# Designing a minibinder for a plasmid stabilization protein

A tyrosine sits on a helix of the target, a plasmid stabilization protein from Planctomycetota, with a leucine and a methionine nearby. Loops and a strand complete the site addressed by this 73-residue minibinder. All structures and binding outcomes here are computational estimates, and none has been measured.

Target sequence (possibly one domain of the protein): MATVNRSARAQQDLEAILDYLDAQNPETVDRFALKFDQMCNLYAAHPHIGASAEAYATNLRHFTVWNYAIFYRPIPEGIEIIRIIHGARDLPNLFE

Starting binder: SKAERFRDLIEERLARKGSVTEDELRRAAREAGVPPEEFLRLFRRSGLSPNDPEFLSFARQFAAIYDDDPFDR

Predicted starting complex, target first:
């Protein structure tokens, strides 16, 4: 069984995204949450299939859900989500 | 379901030929209604062989993401 952990900052990122989606169209919240969960579980089962993001931080990898980049690190039993960032943001500066 | 269809298409080819090429995987993904190039990208990164016991599970799990895809409705 693969583990999906979230850092404190990733939890804050996720909460902000869900709040934004709820304000725009509450029906998108459930759809995003479902796809987010399914993708996290796939990557937790196969931690090395994400694209390398080592340009930003050691051992960092990522995938996307809708327009959001999900940054994670492999851990022994799955993954830890580090950040969840809207794709229009300036990615190089978010890991300073 | 797309998950079962994708898995079944791959499993049929493996049973018949003992192997499956990337072109055949691309075709199976397209037929099952899942993104072929994204699947192949993840497959290449996985380090799995089509003969690995986990491969069919990996393919099914990938395809399941698209069974309730809101962009298909």
């Amino acid at each position: 069984m693969a583990t999906v952990n979230r850092s404190a900052r990733a939890q804050q990122d996720l909460e902000a995204i869900l709040d934004y989606l709820d304000a725009q169209n509450p029906e998108t919240v459930d759809r995003f949450a479902l796809k987010f969960d399914q993708m996290c579980n796939l990557y937790a089962a196969h931690p090395h299939i994400g694209a390398s993001a080592e340009a930003y931080a050691t051992n960092l990898r990522h995938f996307t859900v809708w327009n959001y980049a999900i940054f994670y690190r492999p851990i022994p039993e799955g993954i830890e989500i580090i950040r969840i960032i809207h794709g229009a943001r300036d990615l190089p500066n978010l890991f300073e | 379901s797309k998950a079962e269809r994708f898995r079944d298409l791959i499993e049929e080819r493996l049973a018949r030929k003992g192997s499956v090429t990337e072109d055949e995987l691309r075709r199976a993904a397209r037929e099952a209604g899942v993104p072929p190039e994204e699947f192949l990208r993840l497959f290449r990164r996985s380090g799995l062989s089509p003969n690995d016991p986990e491969f069919l599970s990996f393919a099914r799990q990938f395809a399941a993401i698209y069974d309730d895809d809101p962009f298909d409705r």

Every substitution is in the binder. Each variant is built on the running best and compared with it, beginning with the starting design.

## Variant 1

Problem: What does L42F, in the binder's third helix, do?

Solution: It gives a far poorer predicted binder. The binder's Leu42 rests against target Tyr43 and Ile49, but with phenylalanine the model finds no reliable placement. The rigid ring may be too bulky for this arrangement.

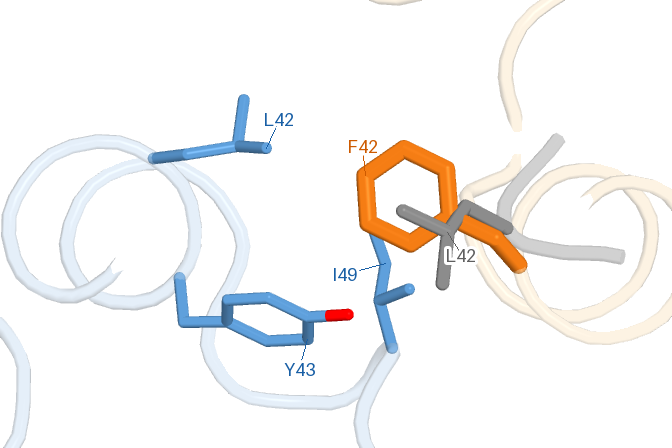
L42F beside target Leu42, Tyr43 and Ile49, with the old side chain gray, the new one orange and target residues blue. The close-ups each come from a single predicted structure, whose polar contacts are dashed; the description keeps to bonds found in a majority of the models.

## Variant 2

Problem: How does L42M fare together with Y66L, in the fourth helix?

Solution: The calculation strongly disfavors the pair. Methionine replaces the leucine touching target Tyr43 and Ile49, while leucine replaces a tyrosine that only grazes target Lys35. The binding geometry becomes uncertain, and neither substitution can be singled out.

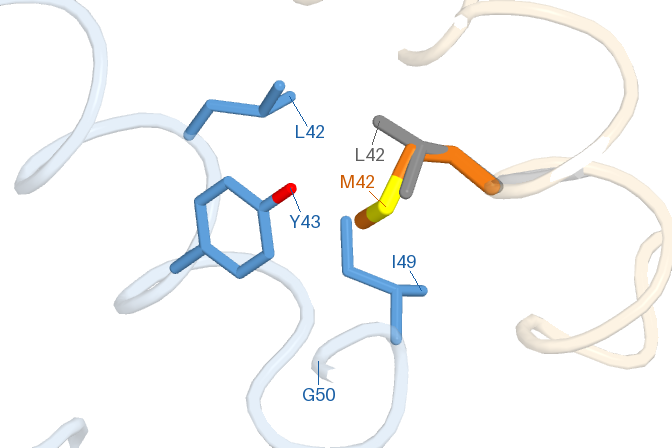
L42M laid onto the earlier design's pose, near target Leu42, Tyr43 and Ile49.

## Variant 3

Problem: What follows from R45V in the third helix plus Q61S in the fourth?

Solution: The modelled interaction gets much weaker, with no dependable pose. The binder's Arg45 lies against target Ile49 and Ala51 and hydrogen-bonds to the Ile49 backbone, which a valine side chain cannot do. Binder Gln61, which touches target Leu42, is shortened too, so the cause is unresolved.

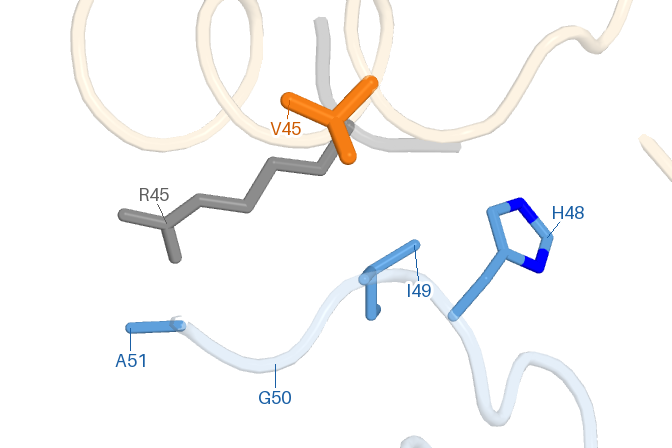
R45V with target Ile49, Gly50 and Ala51.

## Variant 4

Problem: What happens with F58H, in the fourth helix?

Solution: This variant is far less likely to bind, by the model, and cannot be placed reliably. The binder's Phe58 leans on target Leu42 and His46. Histidine keeps a ring, but a smaller, more polar one that probably covers this surface poorly.

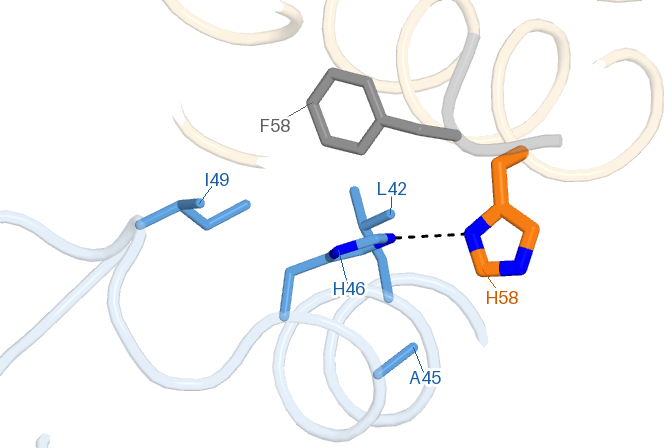
F58H among target Leu42, His46 and Ile49.

## Variant 5

Problem: How do S46L in the third helix and L48F in the following loop perform?

Solution: Together they are expected to reduce affinity sharply. Binder Ser46 just brushes target Ile49, and binder Leu48 just brushes target His46. Enlarging both leaves no clear docking arrangement, perhaps through crowding at either position.

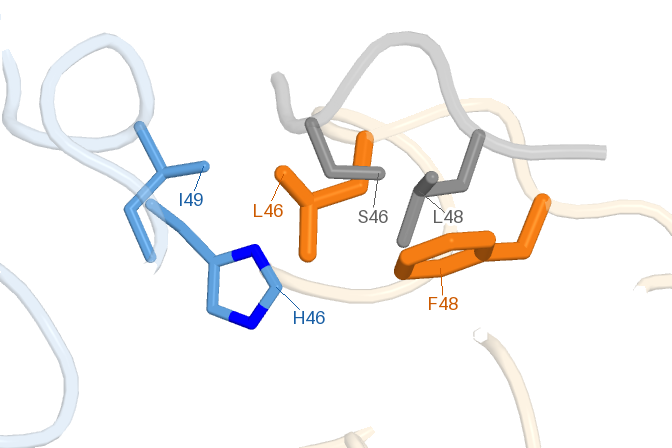
S46L and L48F near target His46 and Ile49.

## Variant 6

Problem: What is the effect of I65F, in the fourth helix?

Solution: The result is a poorer predicted binder, with an uncertain pose. The binder's Ile65 nestles among target Lys35, Gln38, Met39 and Leu42, and a broad ring may not fit that space.

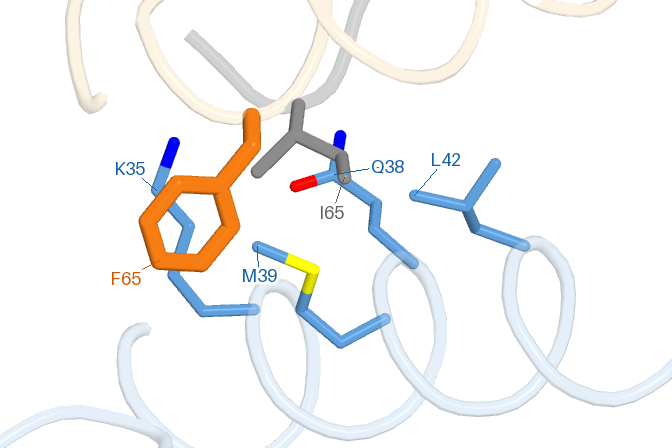
I65F with target Lys35, Gln38, Met39 and Leu42.

## Variant 7

Problem: How does F58L compare with the running best?

Solution: It is heavily disfavored by the calculation, and no trustworthy complex emerges. Leucine keeps the hydrophobic character of the phenylalanine facing target Leu42 and His46. Taken with the histidine result, this suggests that ring size and shape matter as well as hydrophobicity.

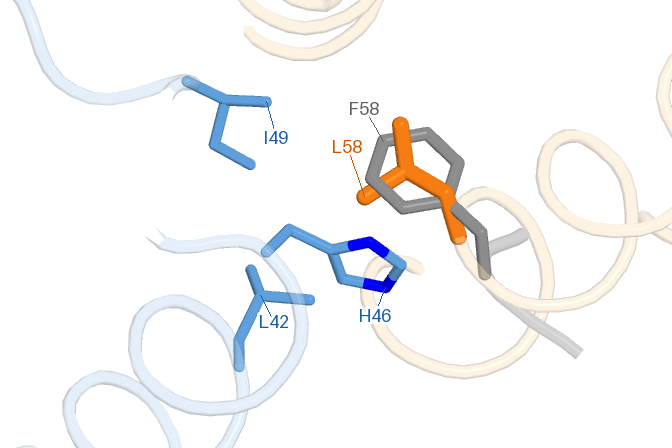
F58L beside target Leu42, His46 and Ile49.

## Variant 8

Problem: What comes of F62K in the fourth helix with P70L in the final loop?

Solution: The modelled interaction weakens greatly. Binder Phe62 skims target Leu42, and binder Pro70 rests on target Arg31; the variant has no well-defined placement. A charge near a hydrophobic patch or a looser loop could be responsible.

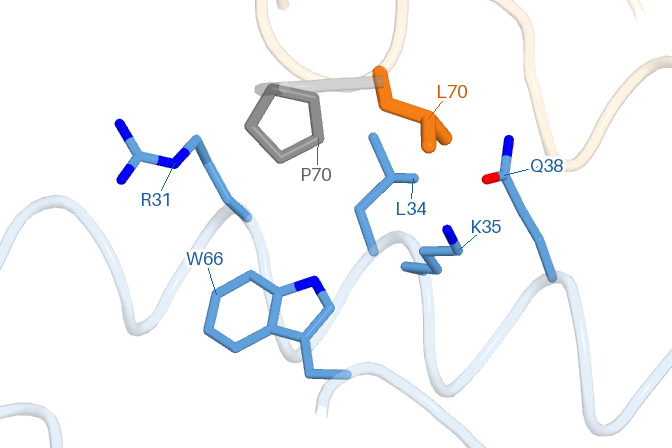
P70L laid onto the earlier design's pose, near target Arg31, Lys35 and Gln38.

## Variant 9

Problem: What does the charge reversal R45E do?

Solution: It yields a better predicted binder and becomes the running best. Arginine's hydrogen bond to the target Ile49 backbone disappears, and glutamate only lightly touches target Ile49, Ala51 and Thr64.

The binder also shifts. Its Glu38 forms a salt bridge with target Lys35, its Arg41 hydrogen-bonds to target Thr64, and its Leu42 moves from target Ile49 to Met39. Binder Gln61 leaves target Leu42, and binder Ile65 leaves target Met39. The benefit probably comes from this rearrangement more than from glutamate's own contacts.

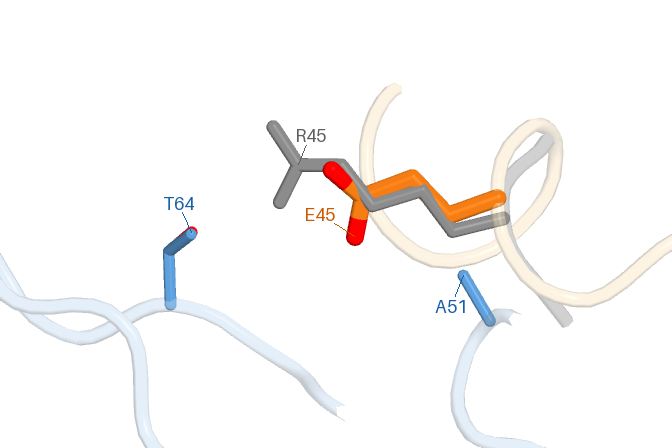
R45E near target Ala51 and Thr64, with the old binder laid onto the new pose.

## Variant 10

Problem: What happens when S46E is added in the third helix?

Solution: It is expected to reduce affinity. Serine sits against target Ile49, whereas glutamate reaches target Phe63 and hydrogen-bonds to Thr64. However, binder Leu42 parts from target Met39, and binder Glu54 from target Ile49. These losses seem to outweigh the new bond.

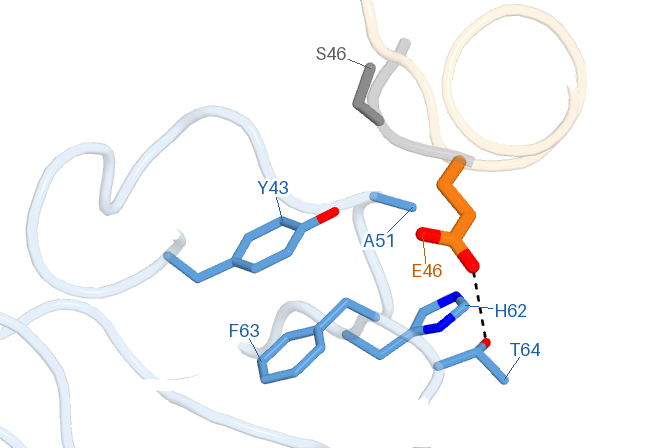
S46E near target His62, Phe63 and Thr64, with the old binder laid onto the new pose.

## Variant 11

Problem: How does L42M fare as a single substitution?

Solution: The variant is less likely to bind, by the model. Methionine keeps leucine's contact with target Met39 and adds Tyr43. Yet binder Phe58 loses target Tyr43, binder Arg41 its bond to target Thr64, and binder Glu54 its contact with target Ile49. The local gain apparently unsettles the neighbors.

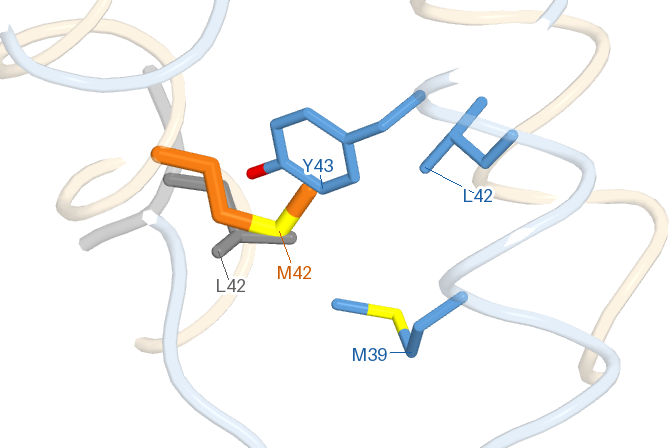
L42M with target Met39, Leu42 and Tyr43.

## Variant 12

Problem: What is the outcome of E54H with Q61S, both in the fourth helix?

Solution: The calculation favors the pair, which is carried forward as the running best. Binder Glu54 hydrogen-bonds to target His46 and touches Ile49, while histidine merely grazes Ile49. Serine preserves glutamine's contact and hydrogen bond with target His46.

Elsewhere, binder Glu45 settles against target Phe63 and Thr64 and bonds to the Thr64 backbone, as binder Phe71 leaves target Arg31. Closer seating on the strand may explain the gain, but neither substitution can be credited alone.

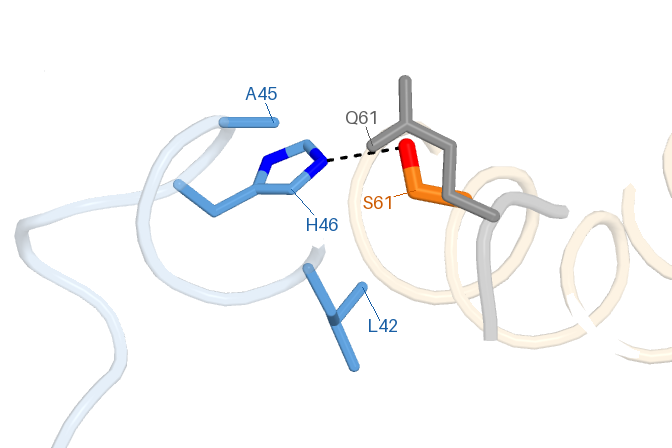
Q61S beside target Leu42, Ala45 and His46.

## Variant 13

Problem: What does L42Y do to the running best?

Solution: The modelled interaction is about as strong as before, and leucine stays. Tyrosine retains target Met39, adds Tyr43 and Thr64, and hydrogen-bonds to the Thr64 backbone. Binder Phe58 loses target Tyr43, which may cancel the gain. A ring can therefore fit here, although phenylalanine fares badly in the starting design.

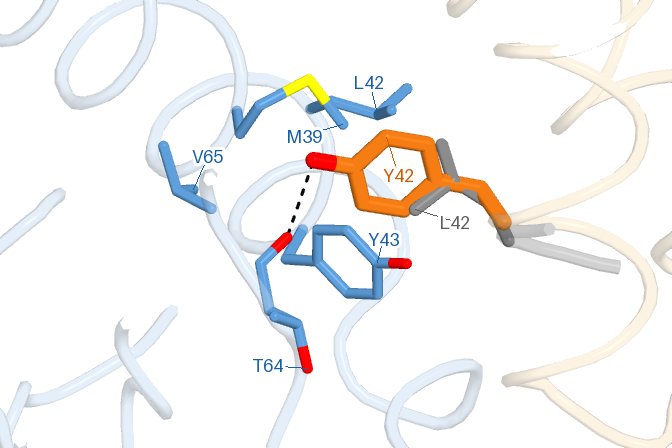
L42Y among target Met39, Tyr43 and Thr64.

## Variant 14

Problem: And what about L42N?

Solution: This is a much poorer predicted binder. Asparagine trades leucine's contact with target Met39 for a hydrogen bond to target Tyr43. Binder Arg41 and Glu45 lose their bonds to target Thr64, and Glu45 also leaves target Phe63. A small polar group seems unable to replace the hydrophobic support.

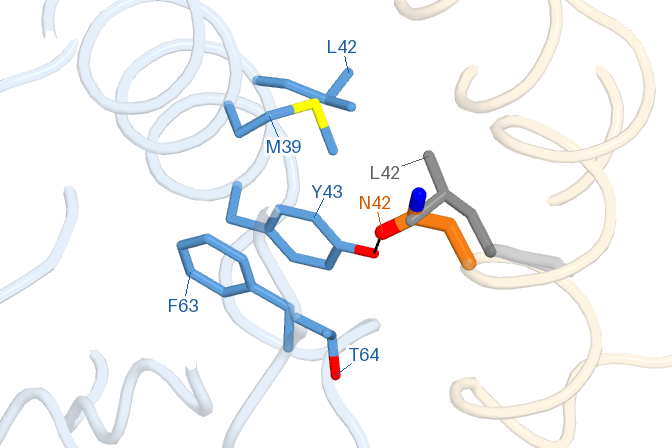
L42N with target Met39, Tyr43, Phe63 and Thr64.

## Variant 15

Problem: What results from F58M?

Solution: Affinity is expected to fall steeply. Phenylalanine now spans target Leu42, Tyr43, His46 and Ile49, whereas methionine holds only Ile49. The binder's Leu42 slides from target Met39 toward target Leu42 and Tyr43, and its Arg41 and Glu45 lose contacts with the target strand. The broad ring appears to anchor the arrangement.

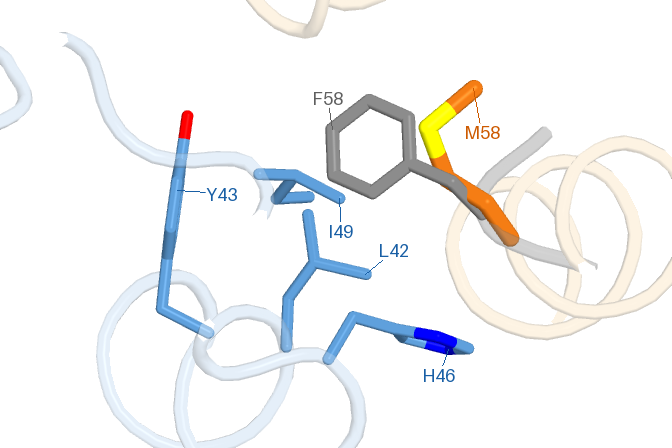
F58M facing target Leu42, Tyr43, His46 and Ile49.

## Variant 16

Problem: How does E38D, in the third helix, perform?

Solution: The calculation disfavors it. Glutamate forms a salt bridge with target Lys35, but aspartate makes no lasting contact, and binder Glu45 loses its bond to the target Thr64 backbone. The charge is unchanged, so the shorter side chain probably lacks the reach.

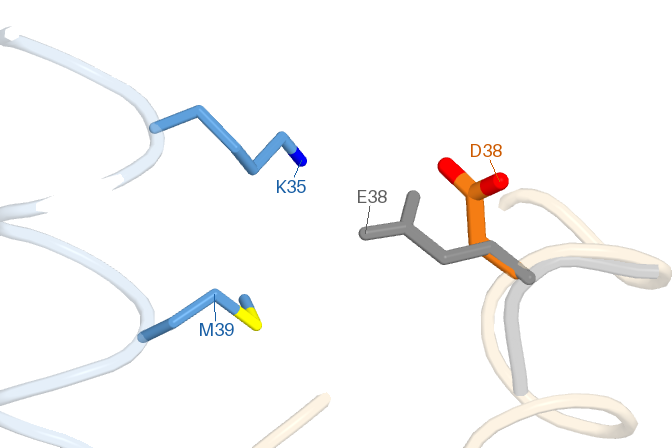
E38D near target Lys35 and Met39.

## Variant 17

Problem: What is the effect of F62L?

Solution: By the model, binding becomes far less likely. Both side chains touch target Leu42, and binder Phe71 even regains target Arg31, so the contacts do not explain the drop. The ring may fill space better or support the binder's own fold.

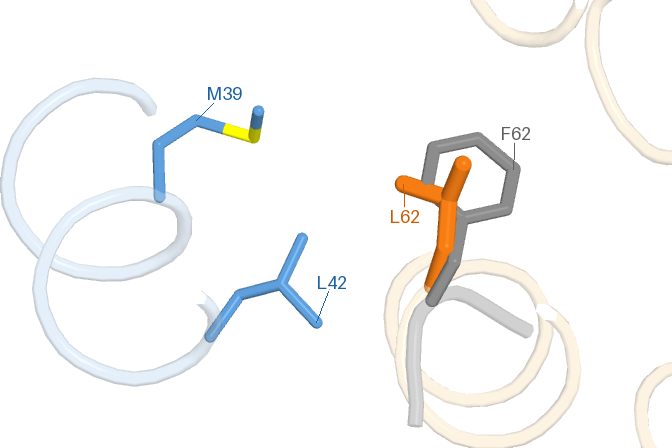
F62L beside target Met39 and Leu42.

## Variant 18

Problem: What happens when F58L is combined with F62I?

Solution: The modelled interaction becomes far weaker, and the pose is unreliable. Both rings over target Leu42 are gone, including the one reaching target Tyr43, His46 and Ile49. This agrees with the single substitutions at these positions, although the share of each is unknown.

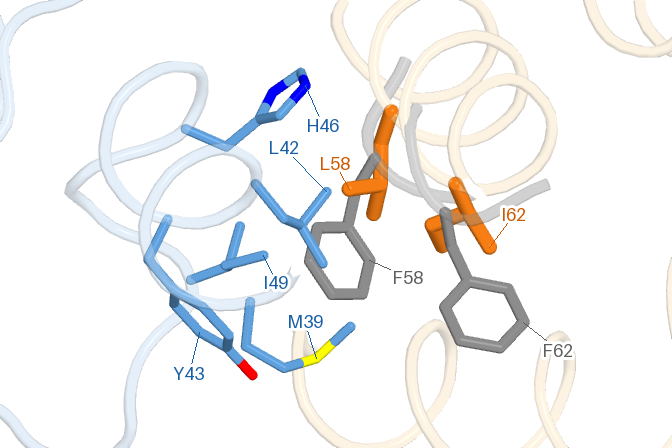
F58L and F62I with target Leu42, Tyr43, His46 and Ile49.

## Variant 19

Problem: What does D69T, in the final loop, do?

Solution: It is expected to enhance affinity and becomes the running best. Aspartate, salt-bridged to target Lys35 in the starting design, by now only brushes target Leu34 and Gln38. Threonine brushes Gln38 alone, and binder Ile65 loses target Leu42. These contacts do not account for the improvement.

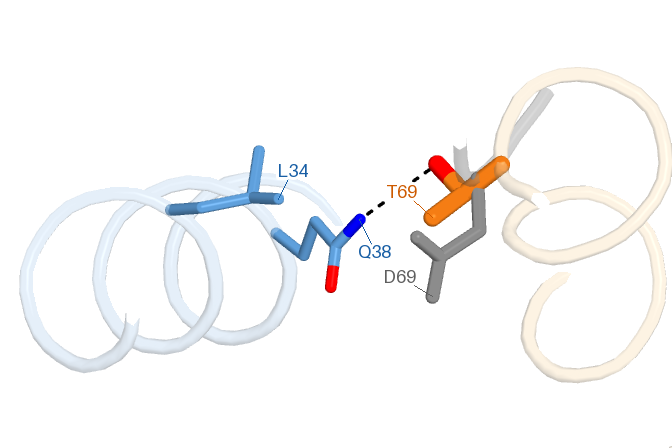
D69T near target Leu34 and Gln38.

## What the target asks of a binder

The best design overall carries R45E, E54H, Q61S and D69T. It is a far better predicted binder than the start, with a confidently modelled interface.

Final binder: SKAERFRDLIEERLARKGSVTEDELRRAAREAGVPPEEFLRLFRESGLSPNDPHFLSFARSFAAIYDDTPFDR

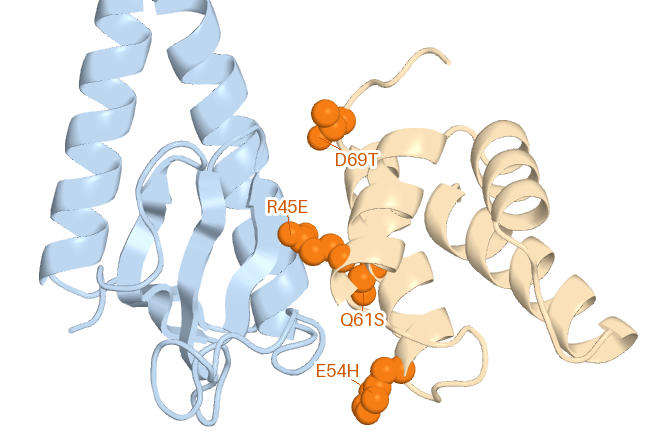
The whole final complex, with the target pale blue, the binder pale orange and side chains that differ from the start shown as orange spheres.

The predictions favor a hydrophobic center made of two binder phenylalanines: Phe58 across target Leu42, Tyr43, His46 and Ile49, and Phe62 against target Leu42. Binder position 42 is best served by leucine or tyrosine. Binder Ile65 rests on target Gln38, while binder Ser46 and Leu48 flank target Ile49.

Around this center, they favor polar side chains with suitable reach. The binder's Glu38 and Tyr66 engage target Lys35, its Arg41 and Glu45 hydrogen-bond to target Thr64, and its Ser61 bonds to target His46. Threonine is preferred to aspartate at binder position 69.

The calculations argue against replacing either central phenylalanine, shortening Glu38, enlarging Ser46, or putting methionine or asparagine at binder position 42. Phenylalanine at 42 or 65 is also disfavored, though tested only in the starting design. Above all, they discourage gaining a local contact at the cost of those that neighboring residues already make.